The target is a cupin type-2 domain-containing protein from an Acidimicrobiaceae bacterium.

Target sequence: MSRTEFDRIRTEGGYDEPYVVDFAVRGNPEMHAHPFDAVLLMTSGEFTLKFESNEQQMRAGDLCMVEAGTLHAEVCNAGEAIAIAAARPVSS

Starting nanobody, numbered sequentially rather than by an antibody scheme: EVQLVESGGGVVQPGGSLRLSCAASGSTSGAYIMAWYRQAPGKQRELVALIMKGGRISSADSVKGRFTISRVNAKDTVYLQMNSLRPEDTALYYCYMWLLYNGRAPGYWGQGTLVTVSS

The two are predicted to dock like this:
């Protein structure tokens, strides 16, 4: 997935300004949830995105969306796991 | 440690107005998301209104036209102007902020401020 395609998804989906995150530094290995929808595109490195019943390996070029309220954890054993990410409010 | 401090709750008559405010204190690096949630007795916590750093707003259909969310980024402060209050708006109102640069658990909740709308 390219940055251009990520930006199209972000704009069309009503996501706000993107930000950079390194899950090697900021990943939360404990199950948590957030009250907003998030989208991310991996740009370098790797980490494991864990859900209640499955997990997904995230590497450069991989895109993932995590809906508000979804329990997940970010487990990174690599030296870096850099993504560009954005969030949007939940429509009610 | 970051702490959210809410104020502005109280008892009002139907049709009345209240303004809630919430400020982040402690070590903050700025909020990406600010929101108000509410929880009535016996009900699940629900989103009332949310405002992004870029100003994008979302609000529950039940409060559209009556409640207005706003924020002051330089002070990490969020407001909820509540007009035309109804008894069904009675709830504990929680402030929520998502702080971009605060550790592994960037989401913070306030302890809540009670709003009671009764005749």
């Amino acid at each position: 997935m390219s940055r251009t395609e990520f930006d199209r998804i972000r704009t069309e989906g009503g996501y706000d300004e993107p930000y950079v995150v390194d899950f090697a530094v900021r990943g939360n290995p404990e199950m948590h949830a957030h009250p907003f929808d998030a989208v991310l595109l991996m740009t370098s490195g790797e980490f494991t995105l864990k859900f209640e019943s499955n997990e997904q390996q995230m590497r450069a070029g991989d895109l993932c969306m995590v809906e508000a309220g979804t329990l997940h954890a970010e487990v990174c054993n690599a030296g870096e796991a850099i993504a560009i990410a954005a969030a949007r409010p939940v429509s009610s | 440690e970051v702490q959210l401090v809410e104020s502005g709750g109280g008892v009002v008559q139907p049709g009345g107005s209240l303004r809630l405010s919430c400020a982040a204190s402690g070590s903050t690096s700025g909020a990406y998301i600010m929101a108000w949630y509410r929880q009535a007795p016996g009900k699940q916590r629900e989103l009332v209104a949310l405002i992004m750093k870029g100003g994008r707003i979302s609000s529950a259909d039940s409060v559209k036209g009556r409640f207005t969310i706003s924020r002051v980024n330089a002070k990490d402060t969020v407001y909820l102007q509540m007009n035309s209050l109804r008894p069904e708006d009675t709830a504990l109102y929680y402030c929520y902020m998502w702080l971009l640069y605060n550790g592994r658990a960037p989401g913070y909740w306030g302890q809540g401020t009670l709003v009671t709308v009764s005749s």

All structures and effects on binding described here came from computation, with nothing measured experimentally.

The first variant carried I33A in CDR1 of the starting template, where Ile33 lay against the target's Phe36. The edit was predicted to weaken binding. No reliable binding geometry emerged, perhaps because a methyl group covered too little of the aromatic ring.

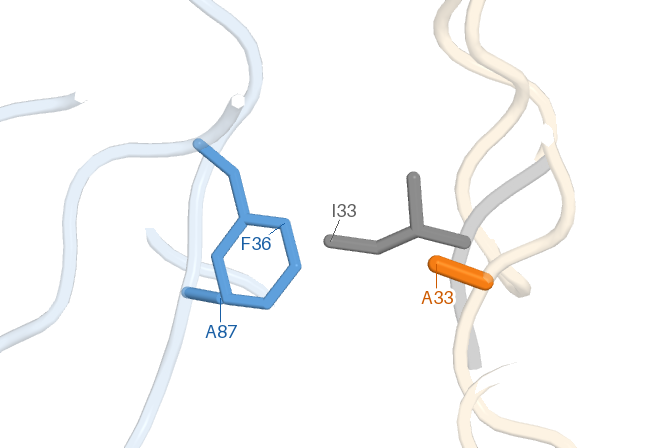
I33A beside target Phe36 and Ala87, with the old side chain gray, the new one orange and target residues blue. Here and below, any dashes link polar atoms that lie close in one sampled model; the text counts only contacts that most of the models share.

The next variant combined L50K and R56Y in CDR2. Both original residues touched target Pro89, and Arg56 also hydrogen-bonded to the backbone of target Gly14. Predicted binding was greatly reduced, and the nanobody could not be placed with confidence. A charge against a nonpolar ring or the loss of arginine's hydrogen bond could have been responsible.

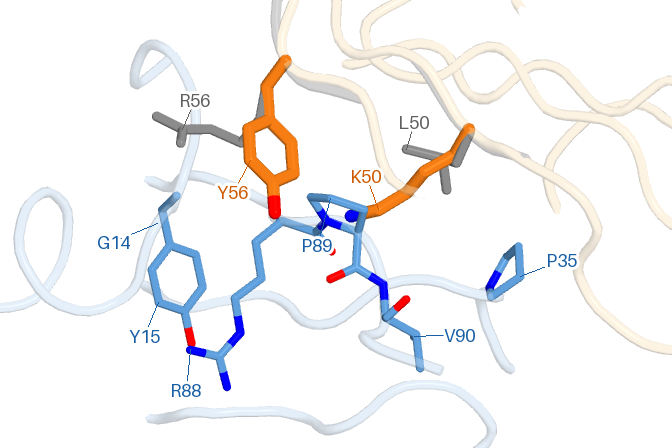
R56Y and L50K laid onto the template's pose, near target Gly14, Pro35 and Pro89.

Y32T, G54Y and Y101Q each altered a different CDR. Tyr32 touched target Tyr19 and hydrogen-bonded to the backbone of target Glu17 and Ala87, while the backbones of Gly54 and Tyr101 bonded to target Asp16 and Arg26, respectively. The calculation disfavored this variant. Its pose was uncertain, and no single edit could be blamed.

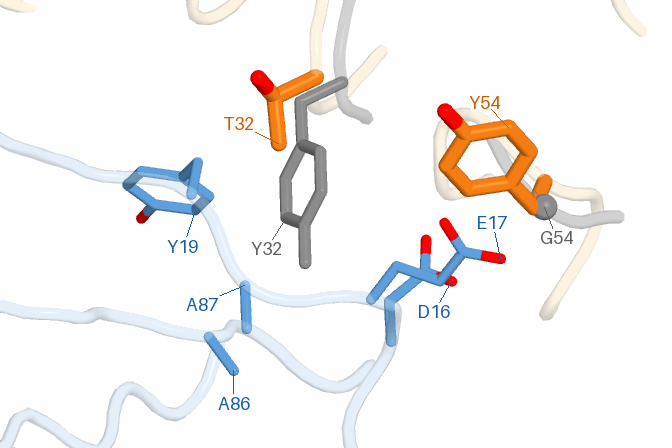
Y32T and G54Y near target Asp16, Glu17, Tyr19 and Ala87.

S58N, Y101N and R104E came next. Ser58 hydrogen-bonded to the backbone of target Val90, Tyr101 to target Arg26, and Arg104 touched target Gly27. Predicted binding was essentially unchanged, so the template stayed. Both asparagines preserved the hydrogen bonds. Glu104 gained bonds to target Arg26, Asn28 and His32, but repulsion from nearby target Glu74 may have offset them.

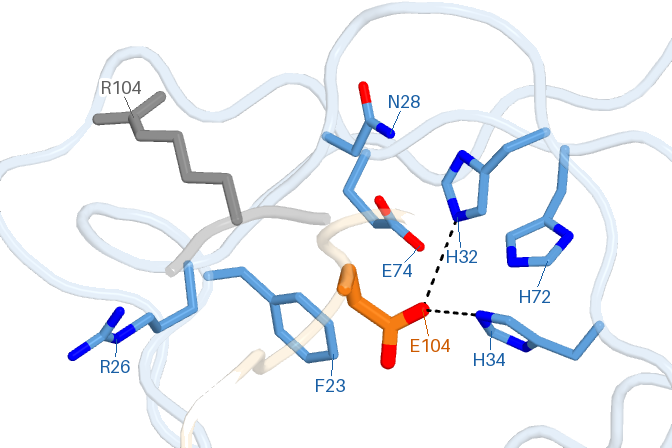
R104E near target Arg26, Asn28, His32 and Glu74, with the old binder laid onto the new pose.

In CDR3, W98Y was paired with G103R. Trp98 contacted target Tyr19 and Phe36, whereas Gly103 only grazed target Arg26. The pair was predicted to strengthen binding and became the template. In a shifted pose, Tyr98 lay against target Pro35 and Phe36, and Arg103 formed a backbone hydrogen bond with target Arg26 and a salt bridge with target Glu74. These gains apparently outweighed the loss of binder Tyr32's hydrogen bonds.

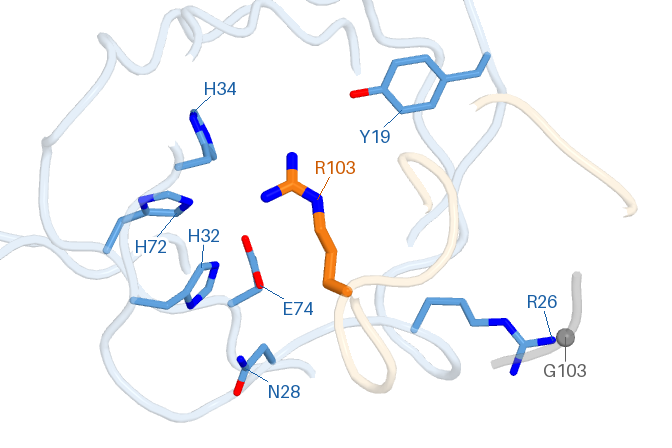
G103R near target Arg26, His32 and Glu74, with the old binder laid onto the new pose.

G54S changed a CDR2 residue whose backbone bonded to target Asp16. Predicted binding was improved, and the edit was carried forward. Ser54 kept that bond and added another through its side chain, probably because a small hydroxyl donor suited the neighboring carboxylate.

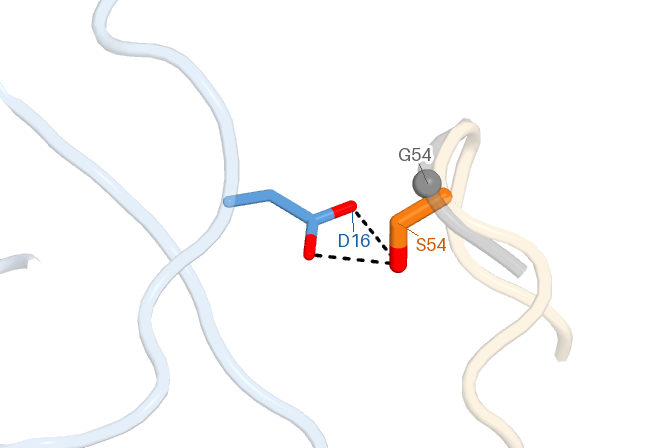
G54S beside target Asp16.

M52E replaced a CDR2 methionine nestled among target Asp16, Ala87, Arg88 and Pro89. This was predicted to be severely damaging, and no dependable pose was found. Glutamate would likely have been partly buried and repelled by Asp16.

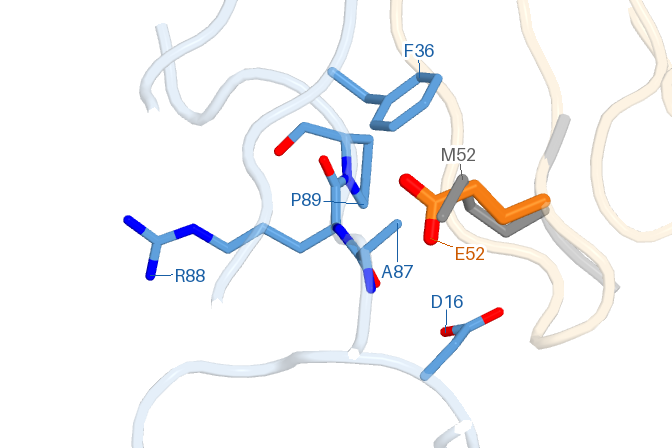
M52E laid onto the template's pose, among target Asp16, Ala87, Arg88 and Pro89.

S58V altered a serine that by now only brushed target Pro89 and Val90. The edit was predicted to impair binding. Val58 touched Pro89, but the pose shifted: binder Tyr32 regained its contacts while Leu50 and Met52 each lost one. Valine also lacked the backbone-binding side chain that serine and asparagine offered, which may have mattered.

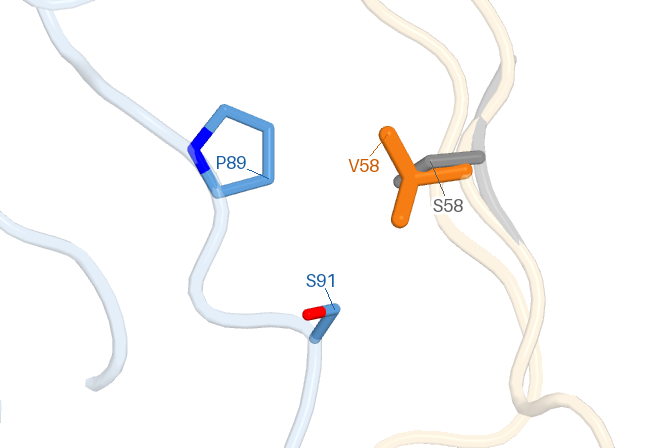
S58V near target Pro89 and Ser91, with the old binder laid onto the new pose.

Another variant joined Y32L, L50V and P106D. Leu50 touched target Pro35, while Tyr32 and CDR3's Pro106 had no consistent partner. The calculation favored the combination, making it the template. Leu32 met target Tyr19, Val50 retained Pro35, and Asp106 formed a salt bridge with target Arg26. The pose shifted, bringing binder Ala35 and Tyr37 against Pro35 while loosening CDR2 from target Asp16. The charge pairing and closer nonpolar fit were both plausible contributors.

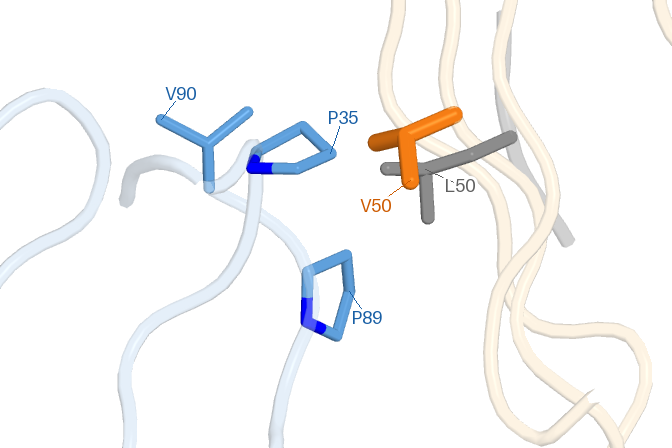
L50V near target Pro35, Pro89 and Val90.

L32A shortened the leucine resting on target Tyr19. Predicted binding was sharply reduced. Ala32 still reached the ring, but binder Ala35 and Val50 lost target Pro35, and Arg103 lost target Val20. Leucine's bulk may have helped seat the wider interface.

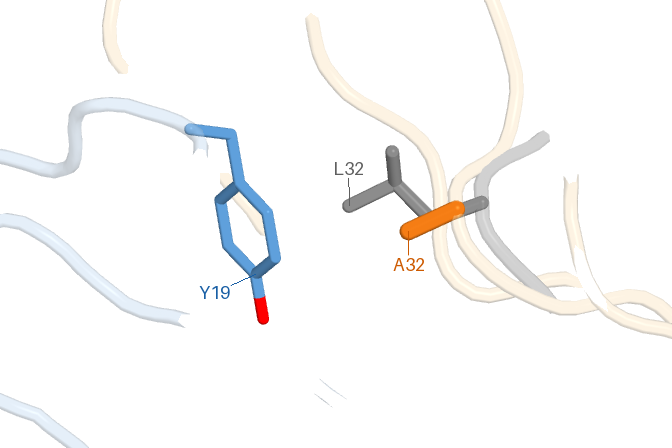
L32A beside target Tyr19.

M52W put an indole where methionine touched target Ala87, Arg88 and Pro89. It was predicted to weaken binding. Trp52 reached target Asp16 but gave up Ala87, and binder Ala35, Leu47 and Val50 all left target Pro35. The rigid ring probably fitted less well than a flexible chain.

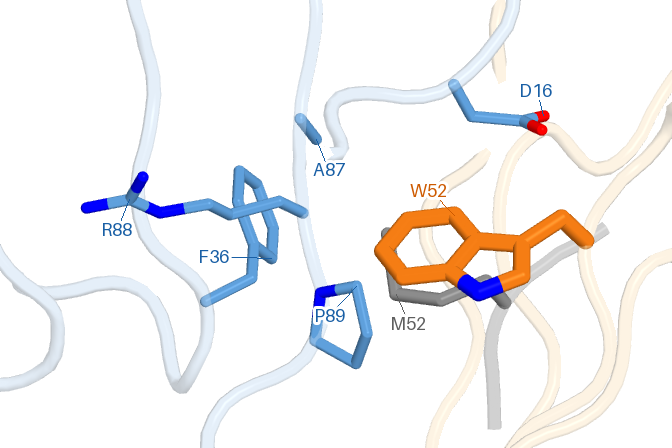
M52W among target Asp16, Ala87, Arg88 and Pro89.

I33V and I57Q changed one isoleucine against target Phe36 and another, in CDR2, that skimmed target Pro89. Together they were predicted to be advantageous and entered the template. Val33 and Gln57 kept the same partners, while binder Met52, Lys53 and Ser54 gained contacts with target Asp16. The benefit thus seemed indirect and could not be assigned to either edit.

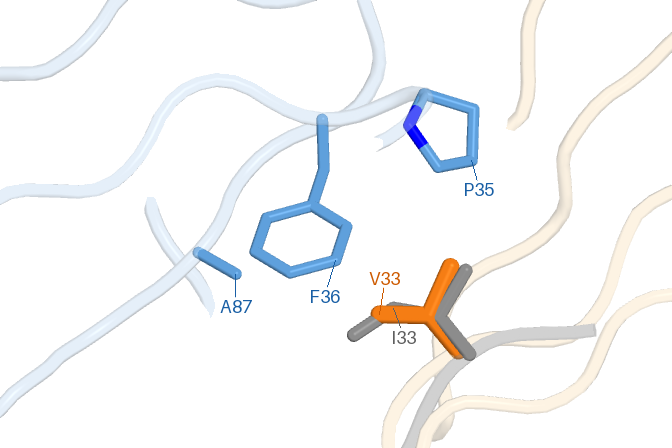
I33V near target Pro35, Phe36 and Ala87.

L32F, S54R and L100G were made together. Both leucines contacted target Tyr19, and Ser54 hydrogen-bonded to target Asp16. The calculation strongly disfavored this variant. Phe32 kept Tyr19, but Gly100 scarcely reached it. Arg54 lay along target Asp16 and Glu17 without a salt bridge, and the hydrogen bonds from binder positions 53 and 54 vanished. Losses at either site could have explained the result.

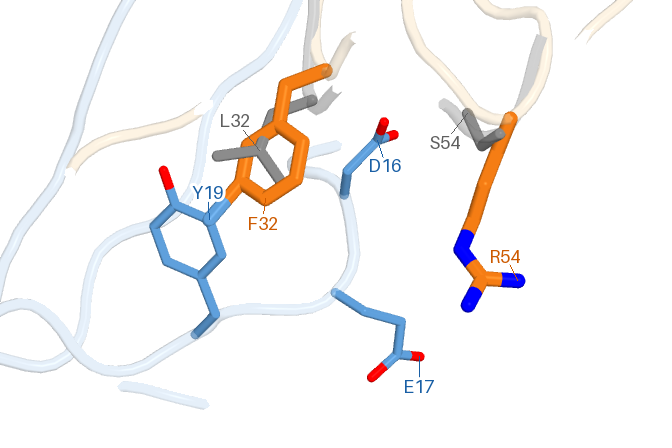
S54R and L32F near target Asp16, Glu17 and Tyr19.

Y98K replaced the CDR3 ring lying against target Phe36. Predicted binding was reduced. Lys98 still touched Phe36 but brought a positive charge close to target Arg26, probably exchanging aromatic contact for repulsion.

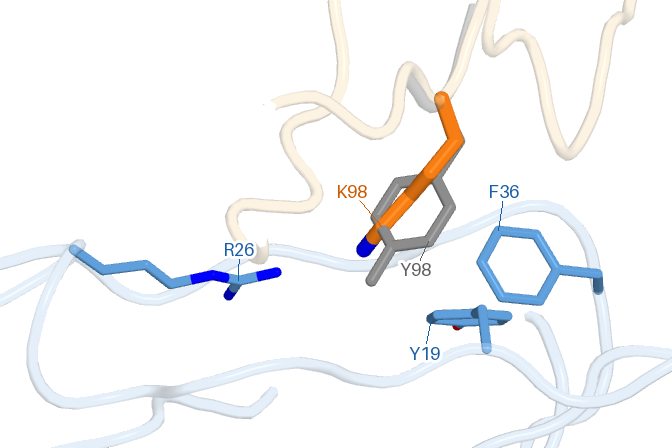
Y98K near target Tyr19, Arg26 and Phe36.

V33A, V50L and D106Y followed. Val33 touched target Phe36, Val50 touched target Pro35 and Pro89, and Asp106 paired with target Arg26. The combination was predicted to impair binding. Ala33 and Leu50 kept their partners, with Leu50 adding Phe36, but Tyr106 traded the salt bridge for contact with target Asn28. That trade, or CDR2's diminished contact with target Asp16, may have been costly.

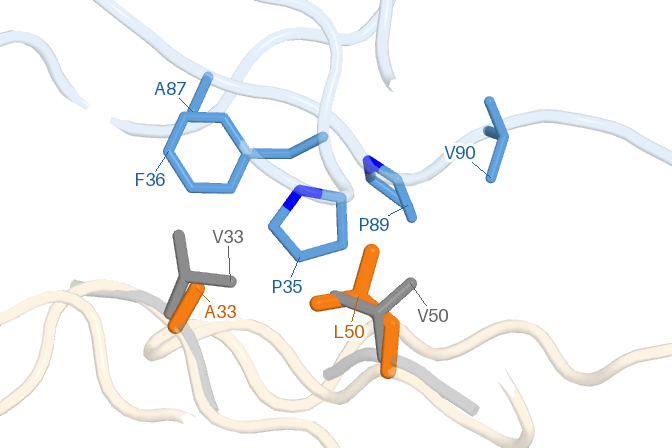
V50L and V33A near target Pro35, Phe36 and Pro89.

R103P replaced an arginine that now ran along target Val20, Val21 and Asp22, with a backbone hydrogen bond to Asp22. The edit was predicted to be damaging. Pro103 made no lasting contact, and binder Arg104 lost target Arg26. Proline, being short and lacking an amide hydrogen, was presumably ill suited to pairing with this strand.

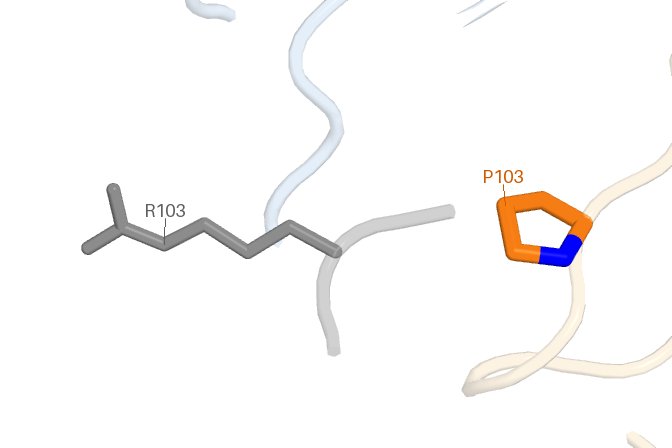
R103P with the old binder laid onto the new pose and no target residue close enough to be drawn.

The best design overall was the template established by I33V and I57Q, which also carried Y32L, L50V, G54S, W98Y, G103R and P106D. Its interface was modelled confidently, and its predicted binding was greatly improved over the start.

Final sequence: EVQLVESGGGVVQPGGSLRLSCAASGSTSGALVMAWYRQAPGKQRELVAVIMKSGRQSSADSVKGRFTISRVNAKDTVYLQMNSLRPEDTALYYCYMYLLYNRRADGYWGQGTLVTVSS

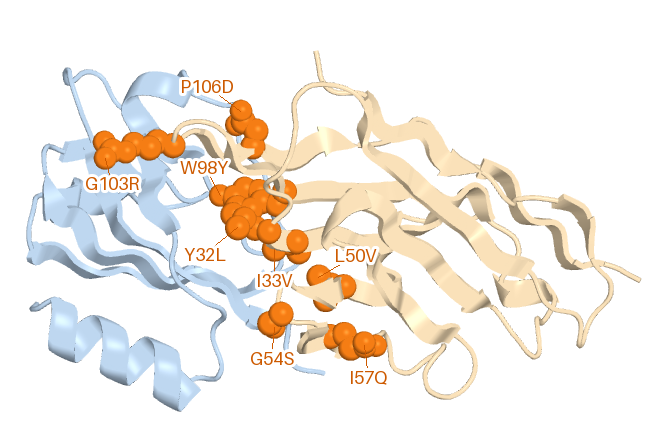
The final complex, with the target pale blue, the binder pale orange and side chains differing from the start as orange spheres.

The predictions favored a well-fitted nonpolar center. Target Tyr19 was covered by binder Leu32 and Leu100, and target Phe36 by Val33 and the aromatic Tyr98. Target Pro35 was surrounded by binder Ala35, Tyr37, Leu47, Val50 and Tyr96, while the flexible Met52 lay along target Ala87 to Pro89.

Around this center, the predictions favored matched polar groups: a small hydroxyl at binder position 54 and Arg56 for target Asp16, and a hydrogen-bond donor at 58 for the backbone of target Val90. In CDR3, the preferred design placed a long arginine at 103 along target Val20 to Asp22 and an aspartate at 106 opposite target Arg26, although that aspartate was never tested alone. The single edits suggested avoiding alanine at 32 or 33, an acid or bulky ring at 52, valine at 58, a positive charge at 98 and proline at 103.